# Fitting a minibinder to a TPR repeat protein from Nonomuraea

Let's begin with the surface that the binder covered. It was formed almost entirely by the helices of our target, a TPR repeat protein from Nonomuraea, or possibly one domain of it. Aromatic and aliphatic side chains lay there among asparagines and charges of both signs. Against this surface sat a minibinder of 63 residues, which met it mainly through its third helix and the tail that followed.

Here is the target: MSPQDLFNHGLQEDGRRPREARRWYLLAIESGHQEAARRAAFNLALIEDEDGRIDEARHWYGRAATPRAMFNLGVLEEGCGNAEAARQWYAKAVESGHPEAAPRAMFNLGLMEDRAGHHARARGHYLMAVGSGHEEAATRARANLEALSEHPA

And here is the starting binder: MSKEQKRELGRAAKESKDWSPEEQHDYVKAAAERYKEENGLDVDPNEVATIFLAHLPIGRDDD

The predicted pose of the binder on its target:
């Protein structure tokens, strides 16, 4: 059975039989095929995240090391109150150039700086999100940029 | 919105991954009304939705 077949079996069971999905994803991770292993680690991390197993989720997102995992690690660390770790993960997602993870991370960095009162930094991140080509992130960033321009500080 | 209210939205978004879109919408709407009552002034429902949606994880890799 190919590494891709192992991953696809995990995906087939995911959402219905999470214990079965875990087993298939673990087999894909152990297969030695880098792409299948990274995709499987990402989906396994989501199972653990949904189950509230934060340390396990962090581990598997880190093993995946994909742009989507970098973004989700940012969200995970922000939810844990670890703002500096979250910024670092979002920055890595931005650096990846991934068409969803990078724009969403640009926007989330903008939100973090905006909440911290660092409006110049927030504006820079929002402008990157506006120019990203990701419709939802650009629309939200544009609205927040407009709000910052009305109340500069 | 207060720092606490924004943090509550982020946590709720993460917990809402298994909610239907309608349940997410209902949560956001209720949160905006609650924050309006707590703050004593209007809370922009679009701001509440923005913070909530920003904290949704990216879903399964199914390509």
């Amino acid at each position: 059975m190919s590494p891709q077949d192992l991953f696809n079996h995990g995906l087939q069971e995911d959402g219905r039989r999470p214990r079965e999905a875990r087993r298939w994803y673990l087999l894909a991770i152990e297969s030695g095929h880098q792409e299948a292993a990274r995709r499987a680690a990402f989906n396994l991390a989501l199972i653990e995240d949904e189950d509230g197993r934060i340390d396990e989720a962090r581990h598997w997102y880190g093993r995946a090391a994909t742009p989507r995992a970098m973004f989700n690690l940012g969200v995970l660390e922000e939810g844990c109150g670890n703002a500096e770790a979250a910024r670092q993960w979002y920055a890595k997602a931005v650096e990846s150039g991934h068409p969803e993870a990078a724009p969403r991370a640009m926007f989330n960095l903008g939100l973090m700086e905006d909440r911290a009162g660092h409006h110049a930094r927030a504006r820079g991140h929002y402008l990157m999100a506006v120019g990203s080509g990701h419709e939802e992130a650009a629309t939200r960033a544009r609205a927040n940029l407009e709000a910052l321009s009305e109340h500069p500080a | 919105m207060s720092k606490e209210q924004k943090r509550e939205l982020g946590r709720a978004a993460k917990e809402s991954k298994d909610w239907s879109p309608e349940e997410q919408h209902d949560y956001v709407k209720a949160a905006a009304e609650r924050y309006k009552e707590e703050n004593g002034l209007d809370v922009d429902p679009n701001e509440v939705a923005t913070i909530f949606l920003a904290h949704l994880p990216i879903g399964r890799d199914d390509d």

Every structure and outcome you will hear about was computed by a predictive model, and none was measured at the bench. Each swap was made on the best binder so far, which I'll call the working design, and was judged against it.

## D18E

The first swap lengthened an acidic side chain in a binder loop, where D18 had no lasting contact with the target. Relative to the working design, D18E was predicted to be neutral for binding.

The new glutamate came near the target's E50, a like charge, while the backbone of binder L53 gained a hydrogen bond to the target's R104. These may have offset each other, or both may have mattered little. We stayed with the starting binder.

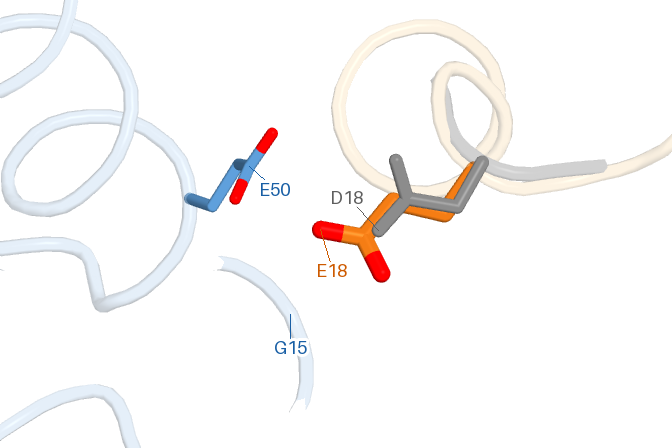
D18E, with the old binder overlaid on the new pose, shows the old side chain in gray, the new one in orange and the target's G15 and E50 in blue. Dashes in these pictures mark polar contacts in a single prediction; the discussion ignores those that don't recur across predictions.

## G59F

Now move to the binder's tail, where G59 only grazed the target's F42 and L46. With G59F, the binder was predicted to bind more weakly than the working design.

The model could not place this variant with confidence, so I have no new contacts to describe. Glycine takes up little room and allows backbone angles that other residues resist. A phenylalanine may have crowded the site or denied the tail a bend it needed. The glycine stayed.

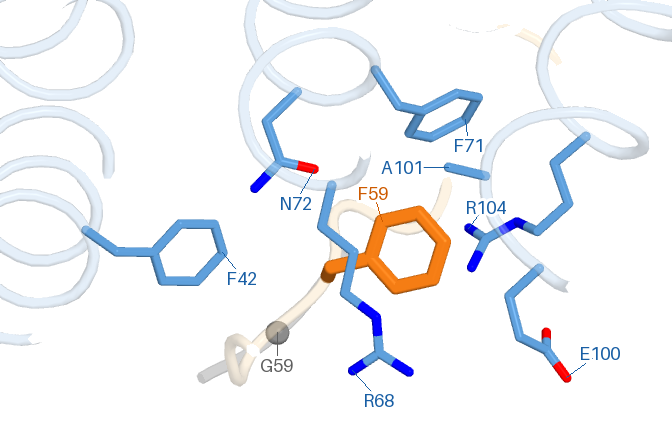
G59F is shown with target residues including F42, F71 and R104.

## N46D

On the binder's third helix, N46 had no persistent partner on the target. In the predictions, N46D appeared to make no difference to binding.

The aspartate found no partner either. This swap added a negative charge while keeping nearly the same shape, and presumably nothing on the target was near enough to respond. We did not carry it forward.

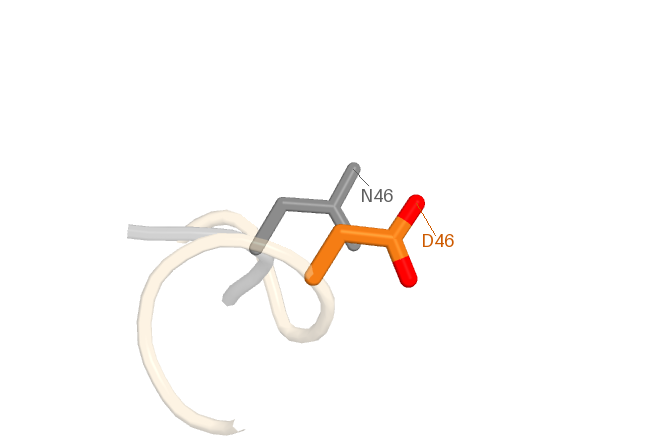
N46D is shown up close, with no target residue near enough to be drawn.

## D18S

Back in the loop, binder D18, still without a regular contact, became a small, uncharged serine. The call for D18S was that predicted binding was flat.

The serine also stayed clear of the target, and the backbone hydrogen bond from binder L53 to target R104 appeared again. Since aspartate, glutamate and serine all fared alike, this side chain probably contributed little. The working design kept D18.

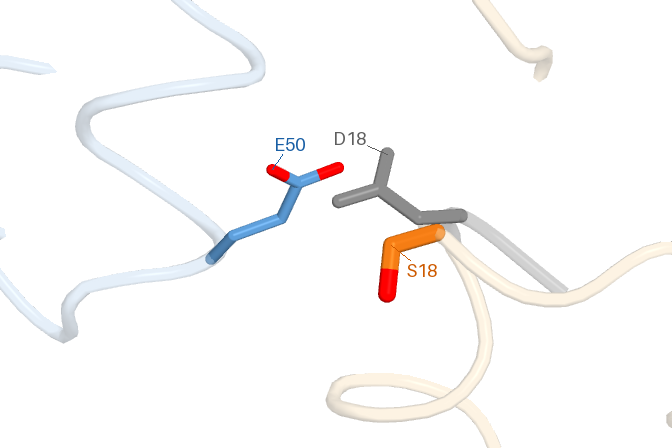
D18S is shown with the target's E50, the old binder overlaid on the new pose.

## I58V

Binder I58, in the tail, nestled among the target's R68, F71, E100 and A101, and its backbone formed a hydrogen bond with N72. Once I58V was in place, the binder was expected to engage the target less readily.

No reliable pose emerged. Notice how small the change was: valine keeps the branching of isoleucine and is just one carbon shorter. My reading is that the pocket needed a close fit, and valine left part of it empty. The swap was dropped.

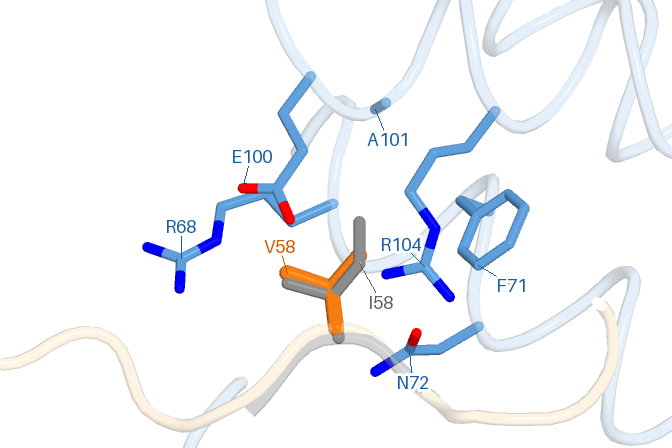
I58V is shown among the target's R68, F71, N72, E100, A101 and R104.

## I58W

Consider I58W, which put a large aromatic ring in place of that same isoleucine, beside the target's F71 and A101. Relative to the working design, the computed affinity was lowered.

Again the model could not settle on a pose. With both a smaller and a larger hydrophobic residue doing worse, the likely lesson was that this pocket selected for shape, and hydrophobicity alone was not enough. Isoleucine remained.

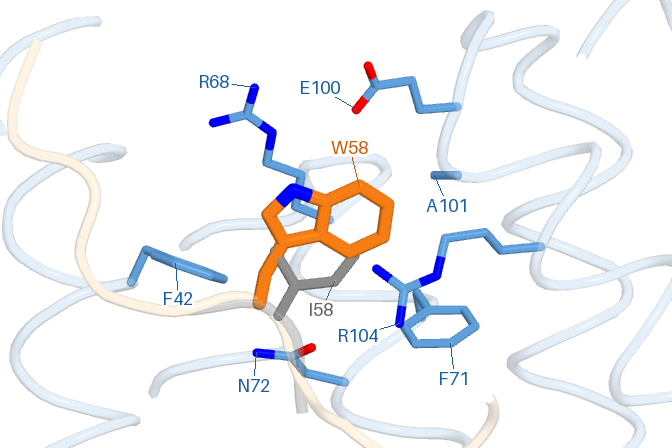
I58W is shown with target residues including F42, R68, F71 and A101.

## T50W

On the third helix, binder T50 rested against the target's F107 and formed a hydrogen bond with R140. T50W was judged likely to leave binding about where it was.

The tryptophan gave up both of those interactions and instead lay against the target's T139 and R140. An indole ring can make broad contact with an arginine, so the new packing may have repaid what was lost. We kept the threonine.

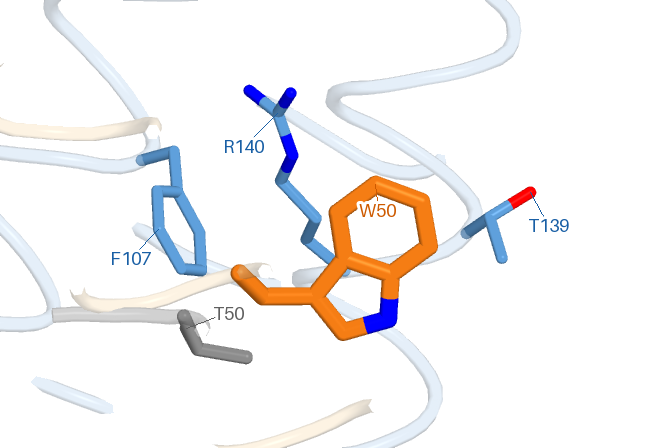
T50W is shown beside the target's F107, T139 and R140.

## D63N

At the very end of the binder, D63 made a backbone hydrogen bond to the target's R39. The D63N design was predicted to bind about as strongly as the working design.

Asparagine preserved that bond. Because the contact ran through the backbone, the side chain's charge was probably dispensable, even next to an arginine. The swap was not adopted.

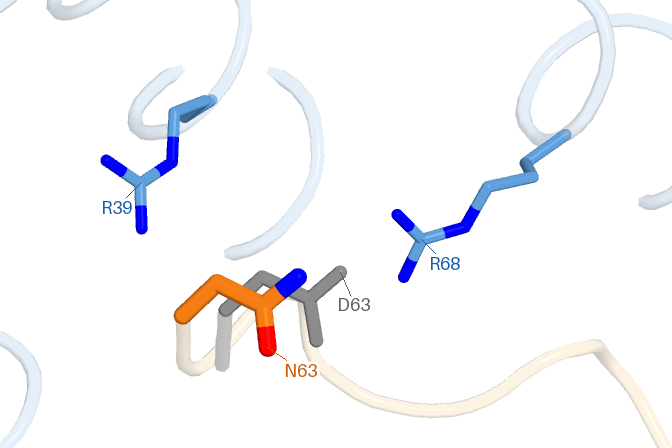
D63N is shown with the target's R39 and R68.

## A54S

Binder A54, late in the third helix, touched the target's F107, and its backbone was hydrogen bonded to N108. By the model's account, A54S appeared to be neutral for binding.

Serine kept the bond to N108 but lost the contact with F107. That suggested the ring contact was a minor one, and that another small residue could hold the backbone in position. Alanine stayed.

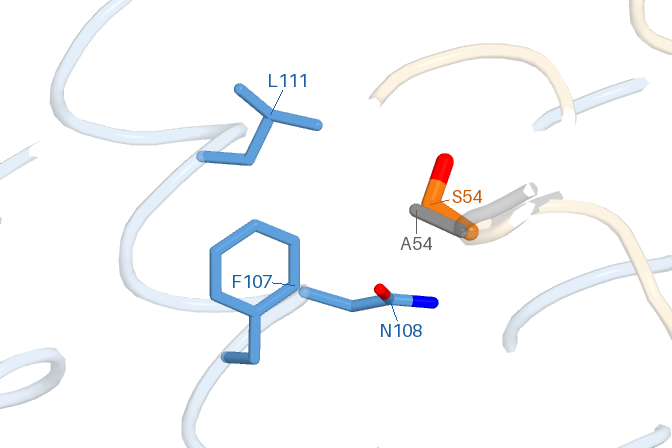
A54S is shown next to the target's F107, N108 and L111.

## H55Y

Next door, binder H55 leaned on the target's E78 and shared a hydrogen bond with it. For H55Y, the prediction was that binding held level.

The tyrosine lost E78 and only brushed the target's V75. You might have expected a penalty for giving up a hydrogen bond, but polar groups can also be satisfied by water, so its net worth may have been small. We kept the histidine.

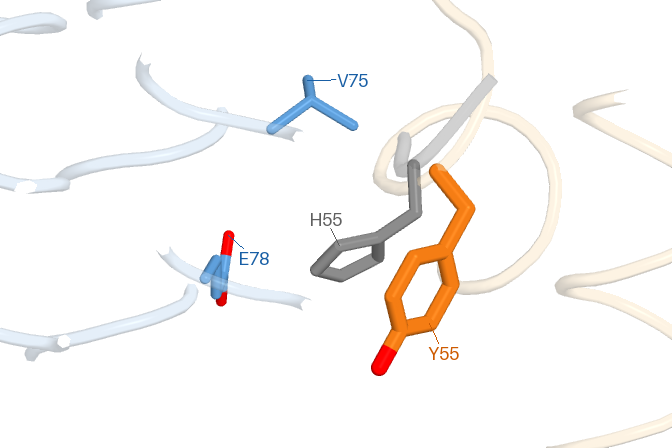
H55Y is shown near the target's V75 and E78.

## D63Q

We returned to binder D63, with its backbone bond to the target's R39, and this time the replacement was a longer amide. With D63Q, the binder was expected to bind much as before.

The glutamine made only glancing contact with the target's Q4 and R39, and the hydrogen bond was gone. So even that bond seemed optional, as might be expected at a mobile chain end. The working design was still the starting binder.

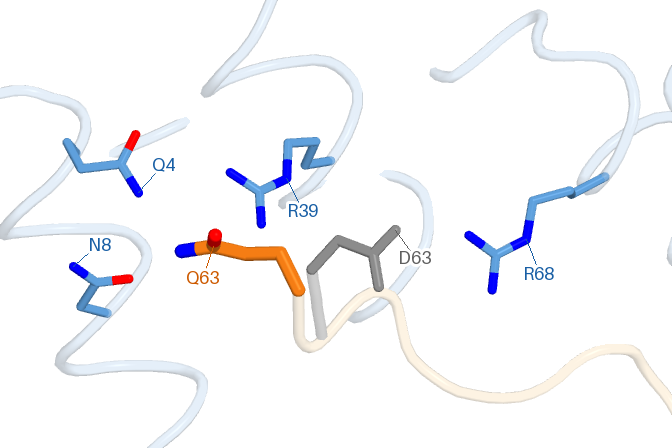
D63Q is shown with the target's Q4, N8, R39 and R68.

## K14E

Take K14E, a charge reversal on the binder's first helix, where K14 formed a salt bridge with the target's D49. The predicted affinity rose far above that of the working design.

The glutamate itself had no lasting contact with the target, and the gains were all elsewhere. Binder K17 now touched the target's L46, while on the third helix binder N46 formed a hydrogen bond with target R140 and binder A49 settled against it.

Why would losing a salt bridge help? Perhaps it had held the binder in a less favorable position, and releasing it let the helices reseat. That is an inference, since the contacts alone do not explain so large a gain. K14E became the working design.

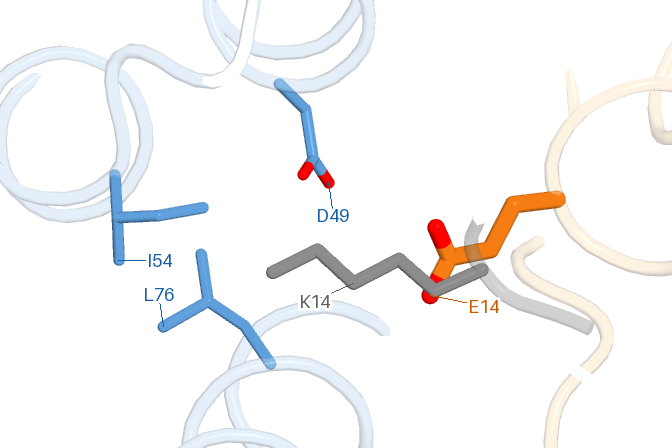
K14E is shown with the target's D49, I54 and L76.

## A54K

In this new background, binder A54 still had its backbone hydrogen bond to the target's N108. A54K was predicted to be highly detrimental to binding.

The model found no trustworthy placement for it. Serine had been tolerated here, although in the earlier background, so size or charge was the likely problem. A long, positive side chain may not have fitted where the helix ran so close to the target. We retained alanine.

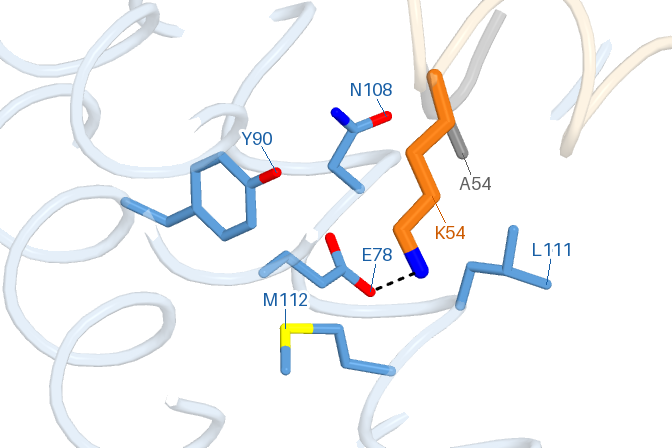
A54K is shown with the target's E78, Y90, N108, L111 and M112.

## R60S

Binder R60, in the tail, lay along the target's D14, N43 and L46 and formed salt bridges with D14 and E50. The R60S design was computed to bind far more weakly than the working design.

Its pose was too uncertain to read contacts from. Still, serine has neither the reach nor the charge to span those acidic residues, and it offers little surface for packing. The arginine was probably an anchor for the tail, and it stayed.

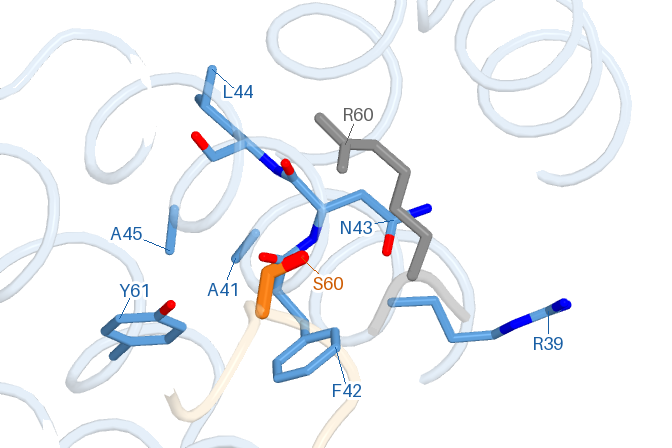
R60S, laid onto the earlier design's pose, is shown with target residues including R39, F42, N43 and Y61.

## Q5L

Near the start of the binder's first helix, Q5 had no regular contact with the target. In the predictions, Q5L appeared to boost binding.

The leucine made no steady contact either. However, binder P21, on the second helix, came to rest against the target's E135, E136 and T139. Meanwhile binder K17 lost its contacts with the target's L46 and E50, including a salt bridge to the latter.

Leucine favors helices, and it may have altered the binder's own packing enough to shift how it sat. The effect seemed indirect, and its cause remained uncertain. Q5L joined K14E in the working design.

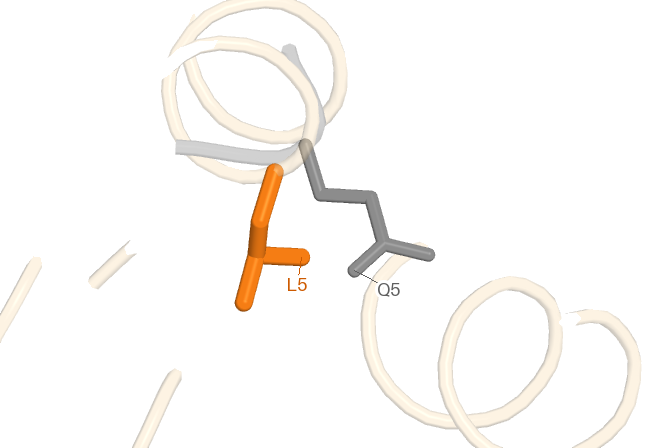
Q5L is shown with the old binder overlaid on the new pose and no target residue near enough to be drawn.

## H55R

Binder H55 still rested on the target's E78 and was hydrogen bonded to it. The call for H55R was that predicted binding was essentially unchanged.

The arginine kept the packing and formed a salt bridge with E78, but it also approached the target's positively charged R115. Elsewhere, binder T50 lost touch with the target's F107. The gains and losses may have cancelled, or, as tyrosine had suggested, this side chain may simply have mattered little. The histidine stayed.

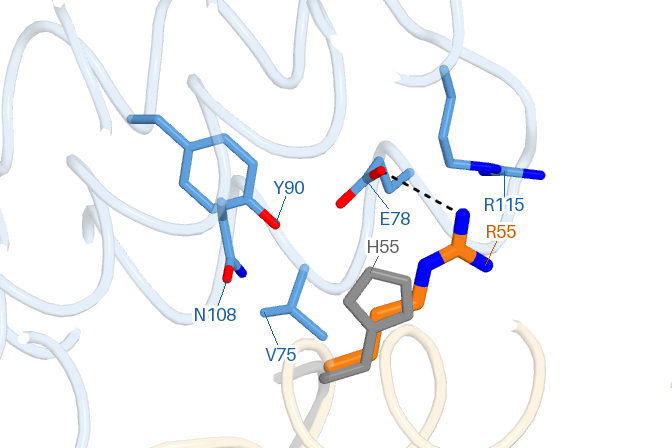
H55R is shown with the target's V75, E78, Y90, N108 and R115.

## What this target wants

The best design overall carried just K14E and Q5L. It was predicted to bind far better than the starting binder, and its interface was modelled with confidence.

Here is its sequence: MSKELKRELGRAAEESKDWSPEEQHDYVKAAAERYKEENGLDVDPNEVATIFLAHLPIGRDDD

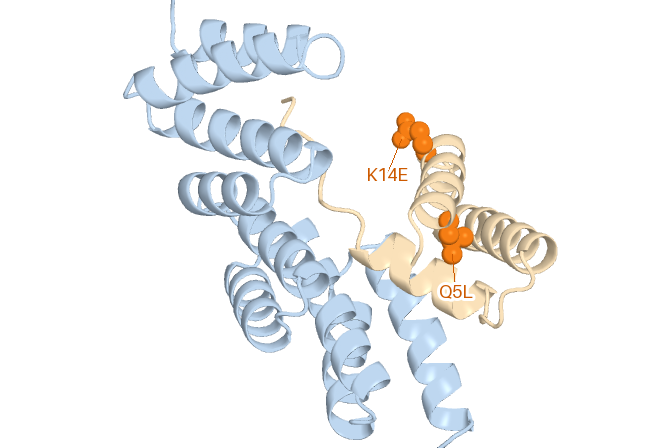
The whole final complex is shown with the target in pale blue, the binder in pale orange and the swapped side chains, L5 and E14, as orange spheres.

So what should you take away? The predictions favored a closely fitted tail. They preferred isoleucine at binder position 58, in the pocket formed by the target's R68, F71, E100 and A101, then glycine at 59, and a long, positive arginine at 60 reaching the target's D14 and E50. Binder D61 formed salt bridges with the target's R39 and R68, although no swap tested it.

Along the third helix, the predictions favored a small residue at binder position 54, whose backbone bonded to the target's N108. Binder positions 50 and 55 touched the target but accepted quite different side chains, and positions 18, 46 and 63 tolerated the swaps tried. On the first helix, glutamate at 14 and leucine at 5 were favored, apparently through indirect effects. With both in place, binder P21 and E22 extended the interface to the region around the target's T139.

The swaps to avoid, by these predictions, were a smaller or bulkier residue at binder position 58, a large ring at 59, a short, neutral side chain at 60 and a lysine at 54. And be wary of judging a design by its salt bridges, because both predicted improvements came with the loss of one.